The starting design is a helical minibinder of 81 residues that rests its third and fourth helices against the target, a bacterial GlcNAc-PI de-N-acetylase. Every structure and binding effect here is computed rather than measured.

Target sequence: MTLLYIFPHPDDECFGPAPAMARQVREGHDVHLLTLTKGGATKQRHRLDLSVEEMGEVRESELAAAADELGVQLTVLDYPDSGLVDMDPRDLENIIERKITAVKPDVVVTYAVHGNSVHPDHLTTHAVVKRAYCQTHDDLAARGPKRLALFTLVQGEMEGAESHLHGSPPEAIGARVTFEPEDMEAAQRAIACYETYAEVVAEHRPLALVEDGVAFVLFNETHETVLDTITDHFESRG

Starting design: YERNKRRYEVMKEVYELYEPLSSDKIKEKYKEMVEAFEKYEADPENKKYKKKYVRAFDDLMIMHMDAFNLEYFFLWVLRNV

Predicted complex (target, then binder):
């Protein structure tokens, strides 16, 4: 199958779903990552005495190395970090629709409605990806994407997470993707590529939050049990 | 303070518009937000009151986005209010 992960910033993939991505690559799926910004507006740039543009170049290089460790196909765009909310959202929808049409994913993945952090770029990404998914699902009919999986933290399973983070209620979870130790090892190698974030990674330990599986809300789907993958159990369109 | 007050007033208008369709969970969160804002308004320098209000506002915004598909409206609010 083909999966397309869409996130606003470098490291979003490693601060959550990377072990599931590594499993999907290991199982022979074609995994694409679309990152909308180069992430240059980060506070970490001040420690390095870098401009927003210079920091974006560094983070783009780190992201490329992380994508290599995960075995995913990477596309990085240069929309303004911390400025997605200021754009006409239809422009972002159009870009994402074109990417979906070109890649022809079976599964599109992005953040849940709260974006975990309520960051304006995360909220924007959720909204535009969902609209683009709905549009391409309709326009391409049987050839369109079949699932929108929304990566989320889970309420009651956020021990050690920062207090400002949000999760989805357990009853909203449609899938929990588990993985093997080698998948987590690949995720650990990928997150280590973000050298400029080494202190943030050490402090917050984002991969610890998903050790028991990566949780997803499955948009517009109903299943009797929580699925153990997002690459199977598709509902008929008829 | 003024941005938070303006956003509070916008959320009250949205809540009143959608209240007939709102779940009990949304109604409870609205009461929580109002109580938190009243404490914040009475003592605007109190960081704990501000944080409690902002969290309650964010929760209610997320609930409206999820239940009523108001993402683009609230993105407009975050951009302009």
């Amino acid at each position: 199958m083909t999966l397309l992960y869409i996130f606003p910033h470098p490291d979003d993939e490693c601060f959550g779903p990377a072990p599931a991505m590594a499993r999907q690559v290991r199982e022979g799926h074609d995994v694409h990552l679309l990152t909308l910004t180069k992430g240059g507006a980060t506070k970490q740039r001040h420690r390095l005495d870098l401009s927003v543009e210079e920091m974006g170049e560094v983070r783009e290089s780190e992201l490329a190395a992380a994508a290599d460790e995960l075995g995913v196909q990477l596309t990085v765009l240069d929309y303004p970090d911390s400025g997605l909310v200021d754009m006409d959202p239809r422009d972002l929808e159009n870009i994402i629709e074109r990417k979906i049409t070109a890649v022809k994913p079976d599964v599109v993945v992005t953040y849940a409605v709260h974006g975990n952090s309520v960051h304006p770029d995360h909220l924007t990404t959720h909204a535009v990806v969902k609209r683009a998914y709905c549009q391409t699902h309709d326009d391409l009919a049987a050839r369109g994407p079949k699932r929108l999986a929304l990566f989320t933290l889970v309420q009651g399973e956020m021990e050690g997470a920062e207090s400002h983070l949000h999760g989805s209620p357990p009853e909203a979870i449609g899938a929990r993707v588990t993985f093997e130790p080698e998948d987590m090892e690949a995720a650990q190698r990928a997150i280590a590529c973000y050298e400029t974030y080494a202190e943030v990674v050490a402090e917050h330990r984002p991969l610890a939050l998903v050790e028991d599986g990566v949780a997803f809300v499955l948009f517009n789907e109903t299943h009797e049990t929580v699925l153990d993958t997002i690459t199977d159990h598709f509902e008929s369109r008829g | 303070y003024e941005r938070n007050k303006r956003r509070y007033e916008v959320m009250k208008e949205v809540y009143e518009l959608y209240e007939p369709l709102s779940s009990d969970k949304i109604k409870e969160k609205y009461k929580e937000m109002v109580e938190a804002f009243e404490k914040y308004e009475a003592d605007p320098e109190n960081k704990k009151y501000k944080k409690k209000y902002v969290r309650a506002f964010d929760d209610l915004m997320i609930m409206h986005m999820d239940a009523f598909n108001l993402e683009y409206f609230f993105l407009w609010v975050l951009r302009n209010v």

On binder helix 3, Arg55 and Asp59 hydrogen-bond to a target loop around His166, while Asp58, Ile62 and Met65 cover the target's Val118, His114 and Val113. On helix 4, Glu71 forms a salt bridge with target Lys130, Tyr72 hydrogen-bonds to target Glu93, and Leu75 and Arg79 lie against target Val85. This design is the first reference, and each mutant is built on and compared with the reference, the best design so far.

## Mutant 1: Glu16 to Lys

The predicted verdict on Glu16 to Lys is improved binding. Neither side chain keeps up a contact with the target from this position on helix 1. The charge reversal may act through long-range electrostatics or the binder's own fold, but the contacts offer no explanation. This mutant becomes the reference.

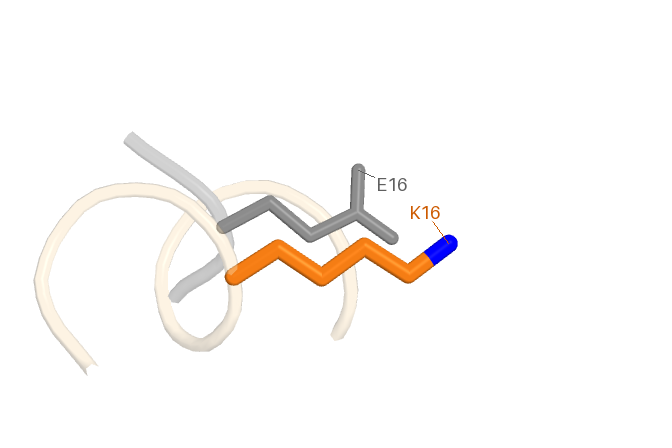
Glu16 to Lys, with the old side chain gray and the new one orange; target residues, blue in close-ups, are too distant to appear. Here and below, any dashes link polar atoms that lie close in one sampled model; the text counts only contacts that most of the models share.

## Mutant 2: Glu71 to Met

Glu71 to Met leaves a far weaker binder in the prediction. In the reference, this helix 4 glutamate lies against target Ala127 and pairs with Lys130, whereas the mutant cannot be placed reliably on the target. Methionine is uncharged, so loss of the salt bridge is a likely cause. Glu71 stays.

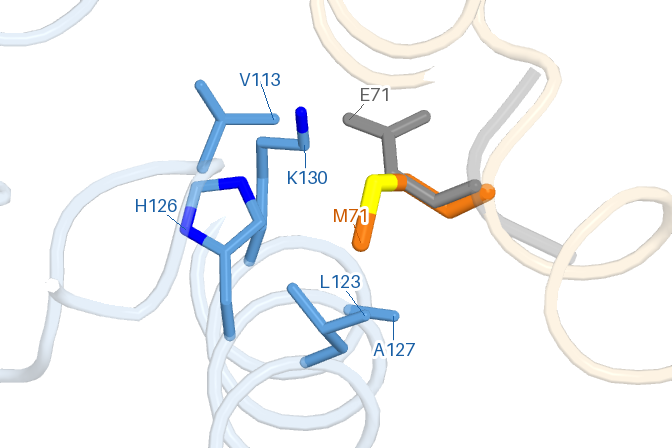
Glu71 to Met beside target Val113, Leu123, His126, Ala127 and Lys130.

## Mutant 3: Positions 61, 72 and 79

When Met61 to Leu, Tyr72 to His and Arg79 to Trp are applied, binding is expected to weaken sharply. Beforehand, Met61 only grazes the target, Tyr72 bonds to target Glu93 amid Pro89, Ala127, Val128 and Arg131, and Arg79 bonds to the backbone of target Val85. No dependable complex emerges afterwards. Disturbed hydrogen bonds on helix 4 are plausible, though no mutation is isolated. The reference stands.

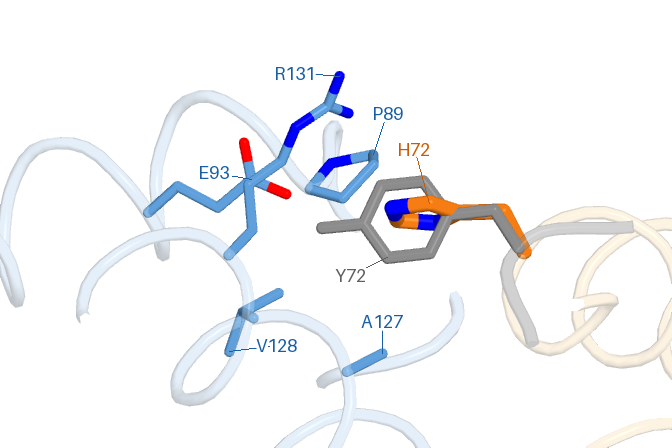
Tyr72 to His among target Pro89, Glu93, Ala127, Val128 and Arg131.

## Mutant 4: Positions 59, 66 and 69

The computed verdict on Asp59 to Ser, Asp66 to Ser and Asn69 to Thr is greatly reduced binding. In the reference, Asp59 bonds to target His166, Asp66 meets target Val113, and loop residue Asn69 brushes target Lys130. The mutant's placement is uncertain. Serine may be too short to reach His166, but any of the mutations could contribute. None is kept.

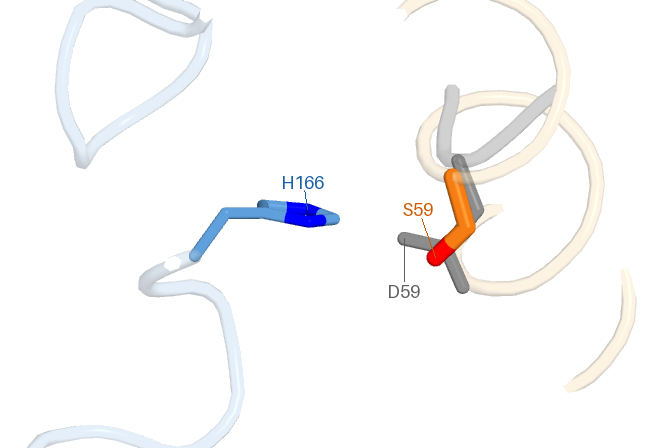
Asp59 to Ser next to target His166.

## Mutant 5: Glu13 to Lys

Glu13 to Lys leaves the design a stronger predicted binder. This helix 1 position has no lasting contact before or after. As at position 16, an acid gives way to a base, which suggests an indirect charge effect. The new reference carries both lysines.

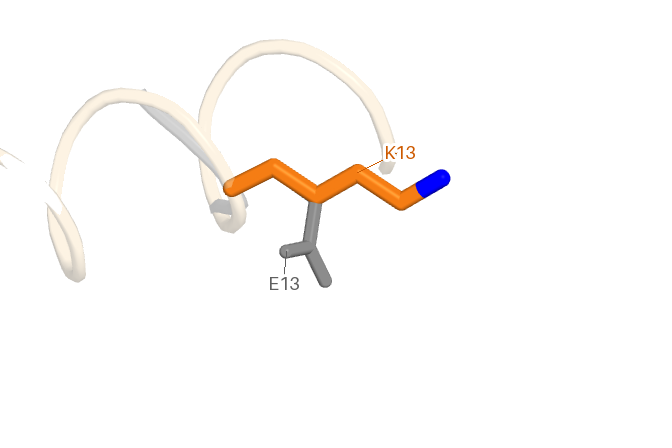
Glu13 to Lys, with no target residue near enough to draw.

## Mutant 6: Positions 55, 58 and 71

With Arg55 to Met, Asp58 to Ser and Glu71 to Lys applied, modelled binding weakens severely. The original residues meet the target at Ser163 and His166, at Val118, and at Lys130, respectively. The mutant finds no convincing arrangement. Methionine cannot replace arginine's hydrogen bonds, and Lys71 might repel target Lys130, but these effects cannot be separated. The reference is unchanged.

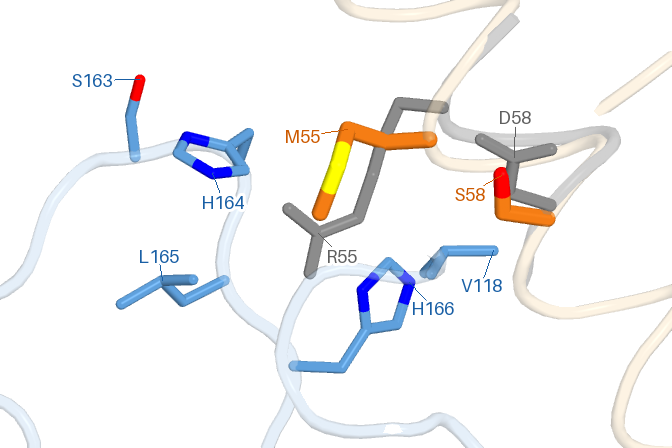
Arg55 to Met and Asp58 to Ser near target Val118 and Ser163 through His166.

## Mutant 7: Positions 3, 57 and 69

For Arg3 to Met, Phe57 to Tyr and Asn69 to Gly, the predicted verdict is improved binding. These sites, on helix 1, helix 3 and the loop before helix 4, hold no persistent target contact in either design. Elsewhere, binder Ile62 gains target Val118 and binder Leu78 gains target Pro120, while Tyr72 loses its packing against target Glu93 but keeps the hydrogen bond. A more flexible loop might let the helices settle differently, although the credit belongs to the set. All three enter the reference.

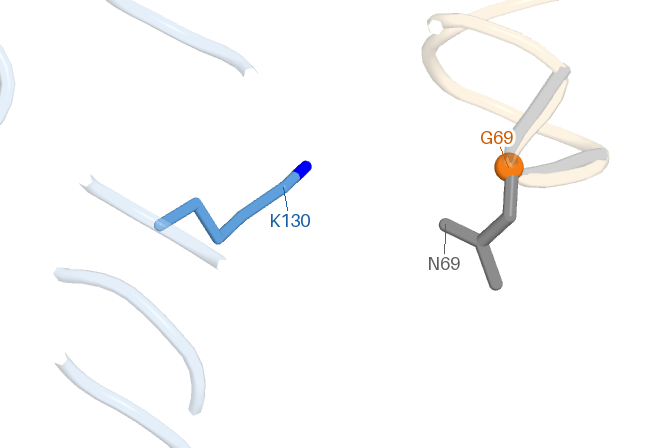
Asn69 to Gly near target Lys130.

## Mutant 8: Tyr72 to Ala

Tyr72 to Ala is predicted to leave a much weaker binder. The tyrosine rests on target Pro89 and Ala127 and hydrogen-bonds to Glu93; with alanine, the binding geometry is unresolved. A methyl group probably leaves that space unfilled, and it offers no hydrogen bond. Tyr72 is retained.

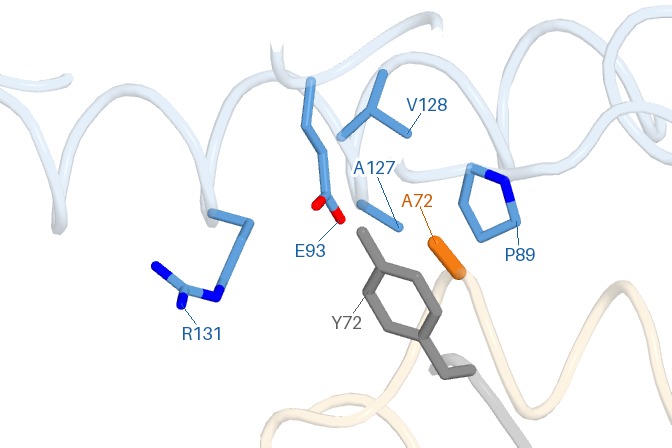
Tyr72 to Ala with target Pro89, Glu93, Ala127, Val128 and Arg131.

## Mutant 9: Ile62 to Thr

When Ile62 to Thr is applied, the hold on the target is expected to weaken greatly. From helix 3, isoleucine spans target His114, Val118 and His166, whereas threonine keeps only His114. Binder Asp66 and Glu71 pick up target Val113 and Ala127, respectively, without making up the loss. A hydroxyl may be costly to bury here. The mutation is dropped.

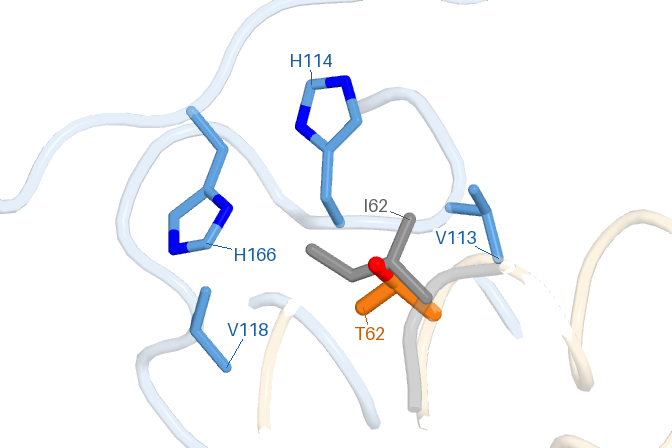
Ile62 to Thr facing target Val113, His114, Val118 and His166.

## Mutant 10: Asp59 to Glu

The computed verdict on Asp59 to Glu is essentially unchanged binding. The longer acid on helix 3 trades a hydrogen bond with target His166 for packing against it, suggesting that this particular bond is replaceable. The reference keeps Asp59.

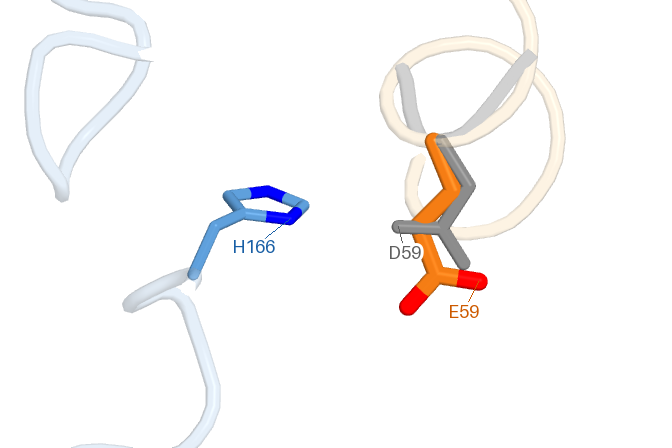
Asp59 to Glu alongside target His166.

## Mutant 11: Ile62 to Val

Ile62 to Val leaves a binder predicted to be about equally good. Like threonine, valine keeps target His114 and gives up Val118 and His166, while binder Asp66 gains target Val113. Since valine and threonine have similar shapes, polarity rather than size probably explains their different outcomes. With no clear gain, Ile62 stays.

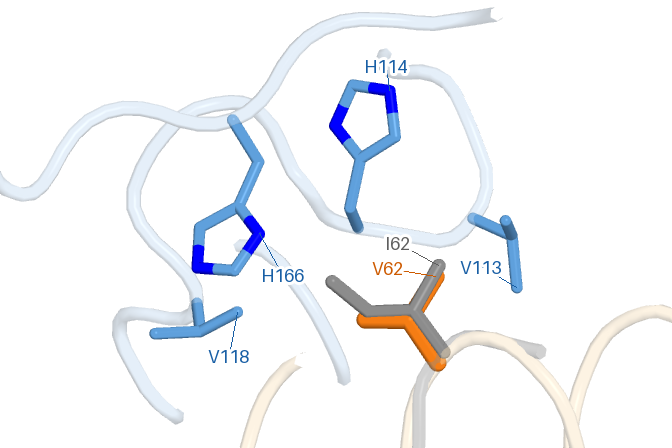
Ile62 to Val facing target Val113, His114, Val118 and His166.

## Mutant 12: Arg55 to Lys

When Arg55 to Lys is applied, binding is predicted to weaken. Lysine still lies against target His166 but loses arginine's hydrogen bonds to the backbone of Ser163 and Leu165. Binder Ile62 also slips off target Val118. Positive charge alone seems insufficient, perhaps because arginine's broad guanidinium group can bridge backbone carbonyls. Arg55 remains.

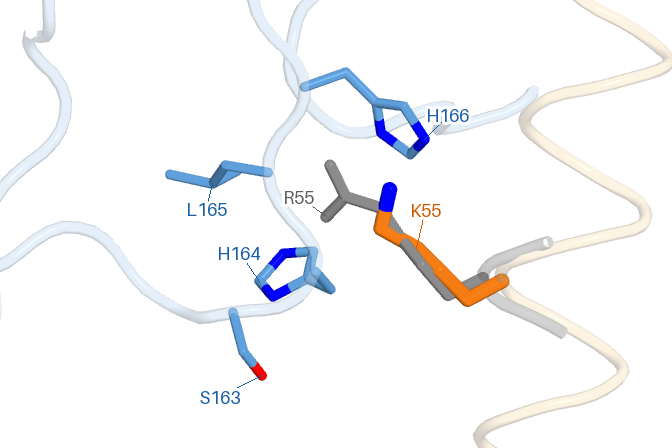
Arg55 to Lys beside target Ser163, His164, Leu165 and His166.

## Mutant 13: Positions 55, 58 and 72

The predicted verdict on Arg55 to Glu, Asp58 to Leu and Tyr72 to His is sharply reduced binding. Glu55 lets go of the target loop, and His72 keeps target Pro89 and Ala127 but lacks the bond to Glu93. Leu58 meets target Val118 more fully than aspartate does, and binder Ile62 and Asp66 gain target Val113. Meanwhile, binder Lys25, Ile62 and Leu75 lose target Glu171, His166 and Val85, respectively. The added packing apparently cannot offset these losses. The reference holds.

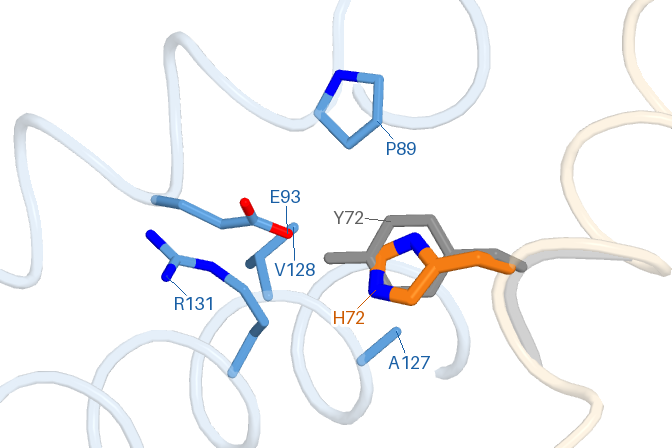
Tyr72 to His with target Pro89, Glu93, Ala127, Val128 and Arg131.

## Mutant 14: Positions 61, 78 and 79

Met61 to Phe, Leu78 to Gln and Arg79 to Lys leave a far weaker predicted binder. Phe61 and Lys79 firm up marginal contacts, the former with target Val118 and Leu123 and the latter with Asp86, and binder Tyr72 gains target Val128. Gln78, however, only skims target Pro120, where leucine sits snugly. Polarity at position 78 or bulk at 61 may be responsible; the contacts do not settle it. None is carried forward.

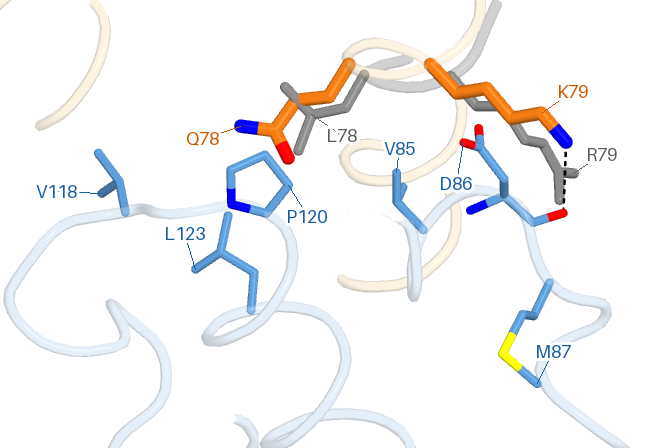
Arg79 to Lys and Leu78 to Gln near target Val85, Asp86, Met87, Val118, Pro120 and Leu123.

## Mutant 15: Positions 55, 66 and 78

With Arg55 to Phe, Asp66 to Glu and Leu78 to Gln applied, binding is expected to weaken. Phe55 lies against target His164 and His166 but cannot form arginine's backbone bonds. Glu66 closes on target Val113, while Gln78 loosens from target Pro120 and binder Ile62 loses target Val118. The changes at 55 and 78 both plausibly contribute. The reference stays.

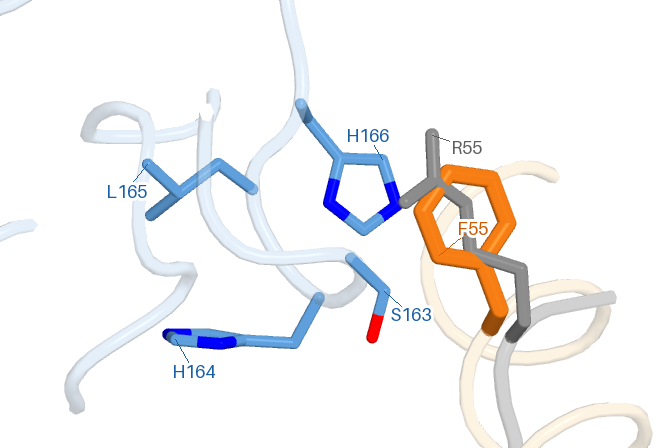
Arg55 to Phe beside target Ser163, His164, Leu165 and His166.

## The resulting design

The best design is mutant 7, predicted to bind far better than the start. It carries Arg3 to Met, Glu13 to Lys, Glu16 to Lys, Phe57 to Tyr and Asn69 to Gly, and its interface is modelled with confidence.

Final sequence: YEMNKRRYEVMKKVYKLYEPLSSDKIKEKYKEMVEAFEKYEADPENKKYKKKYVRAYDDLMIMHMDAFGLEYFFLWVLRNV

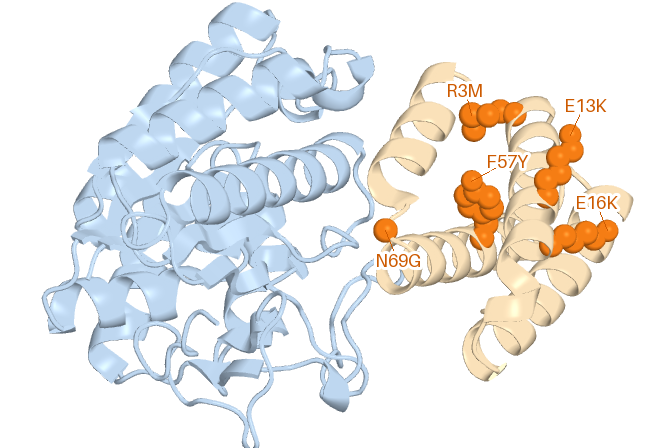
The whole final complex, with the target pale blue, the binder pale orange and the mutated side chains as orange spheres.

## What this target wants

On binder helix 3, the predictions favor arginine at 55 to bond with the backbone of target Ser163 and Leu165, and a nonpolar isoleucine or valine at 62 against target His114. Either acid serves at 59, beside target His166. On helix 4, they favor glutamate at 71 opposite target Lys130, and tyrosine at 72 for both packing and a bond to target Glu93.

Leucine at 78 appears to suit target Pro120, though it is only changed in combination. Binder Met65 and Leu75 add nonpolar packing, and Lys25 and Lys51 reach target Glu171 and Ser163, but none of these is tested by mutation.

The predicted gains all come from positions outside direct contact, including the acid-to-lysine swaps on helix 1. At the interface, the predictions argue against replacing Arg55, putting a polar group at 62, removing the charge at 71 or truncating Tyr72.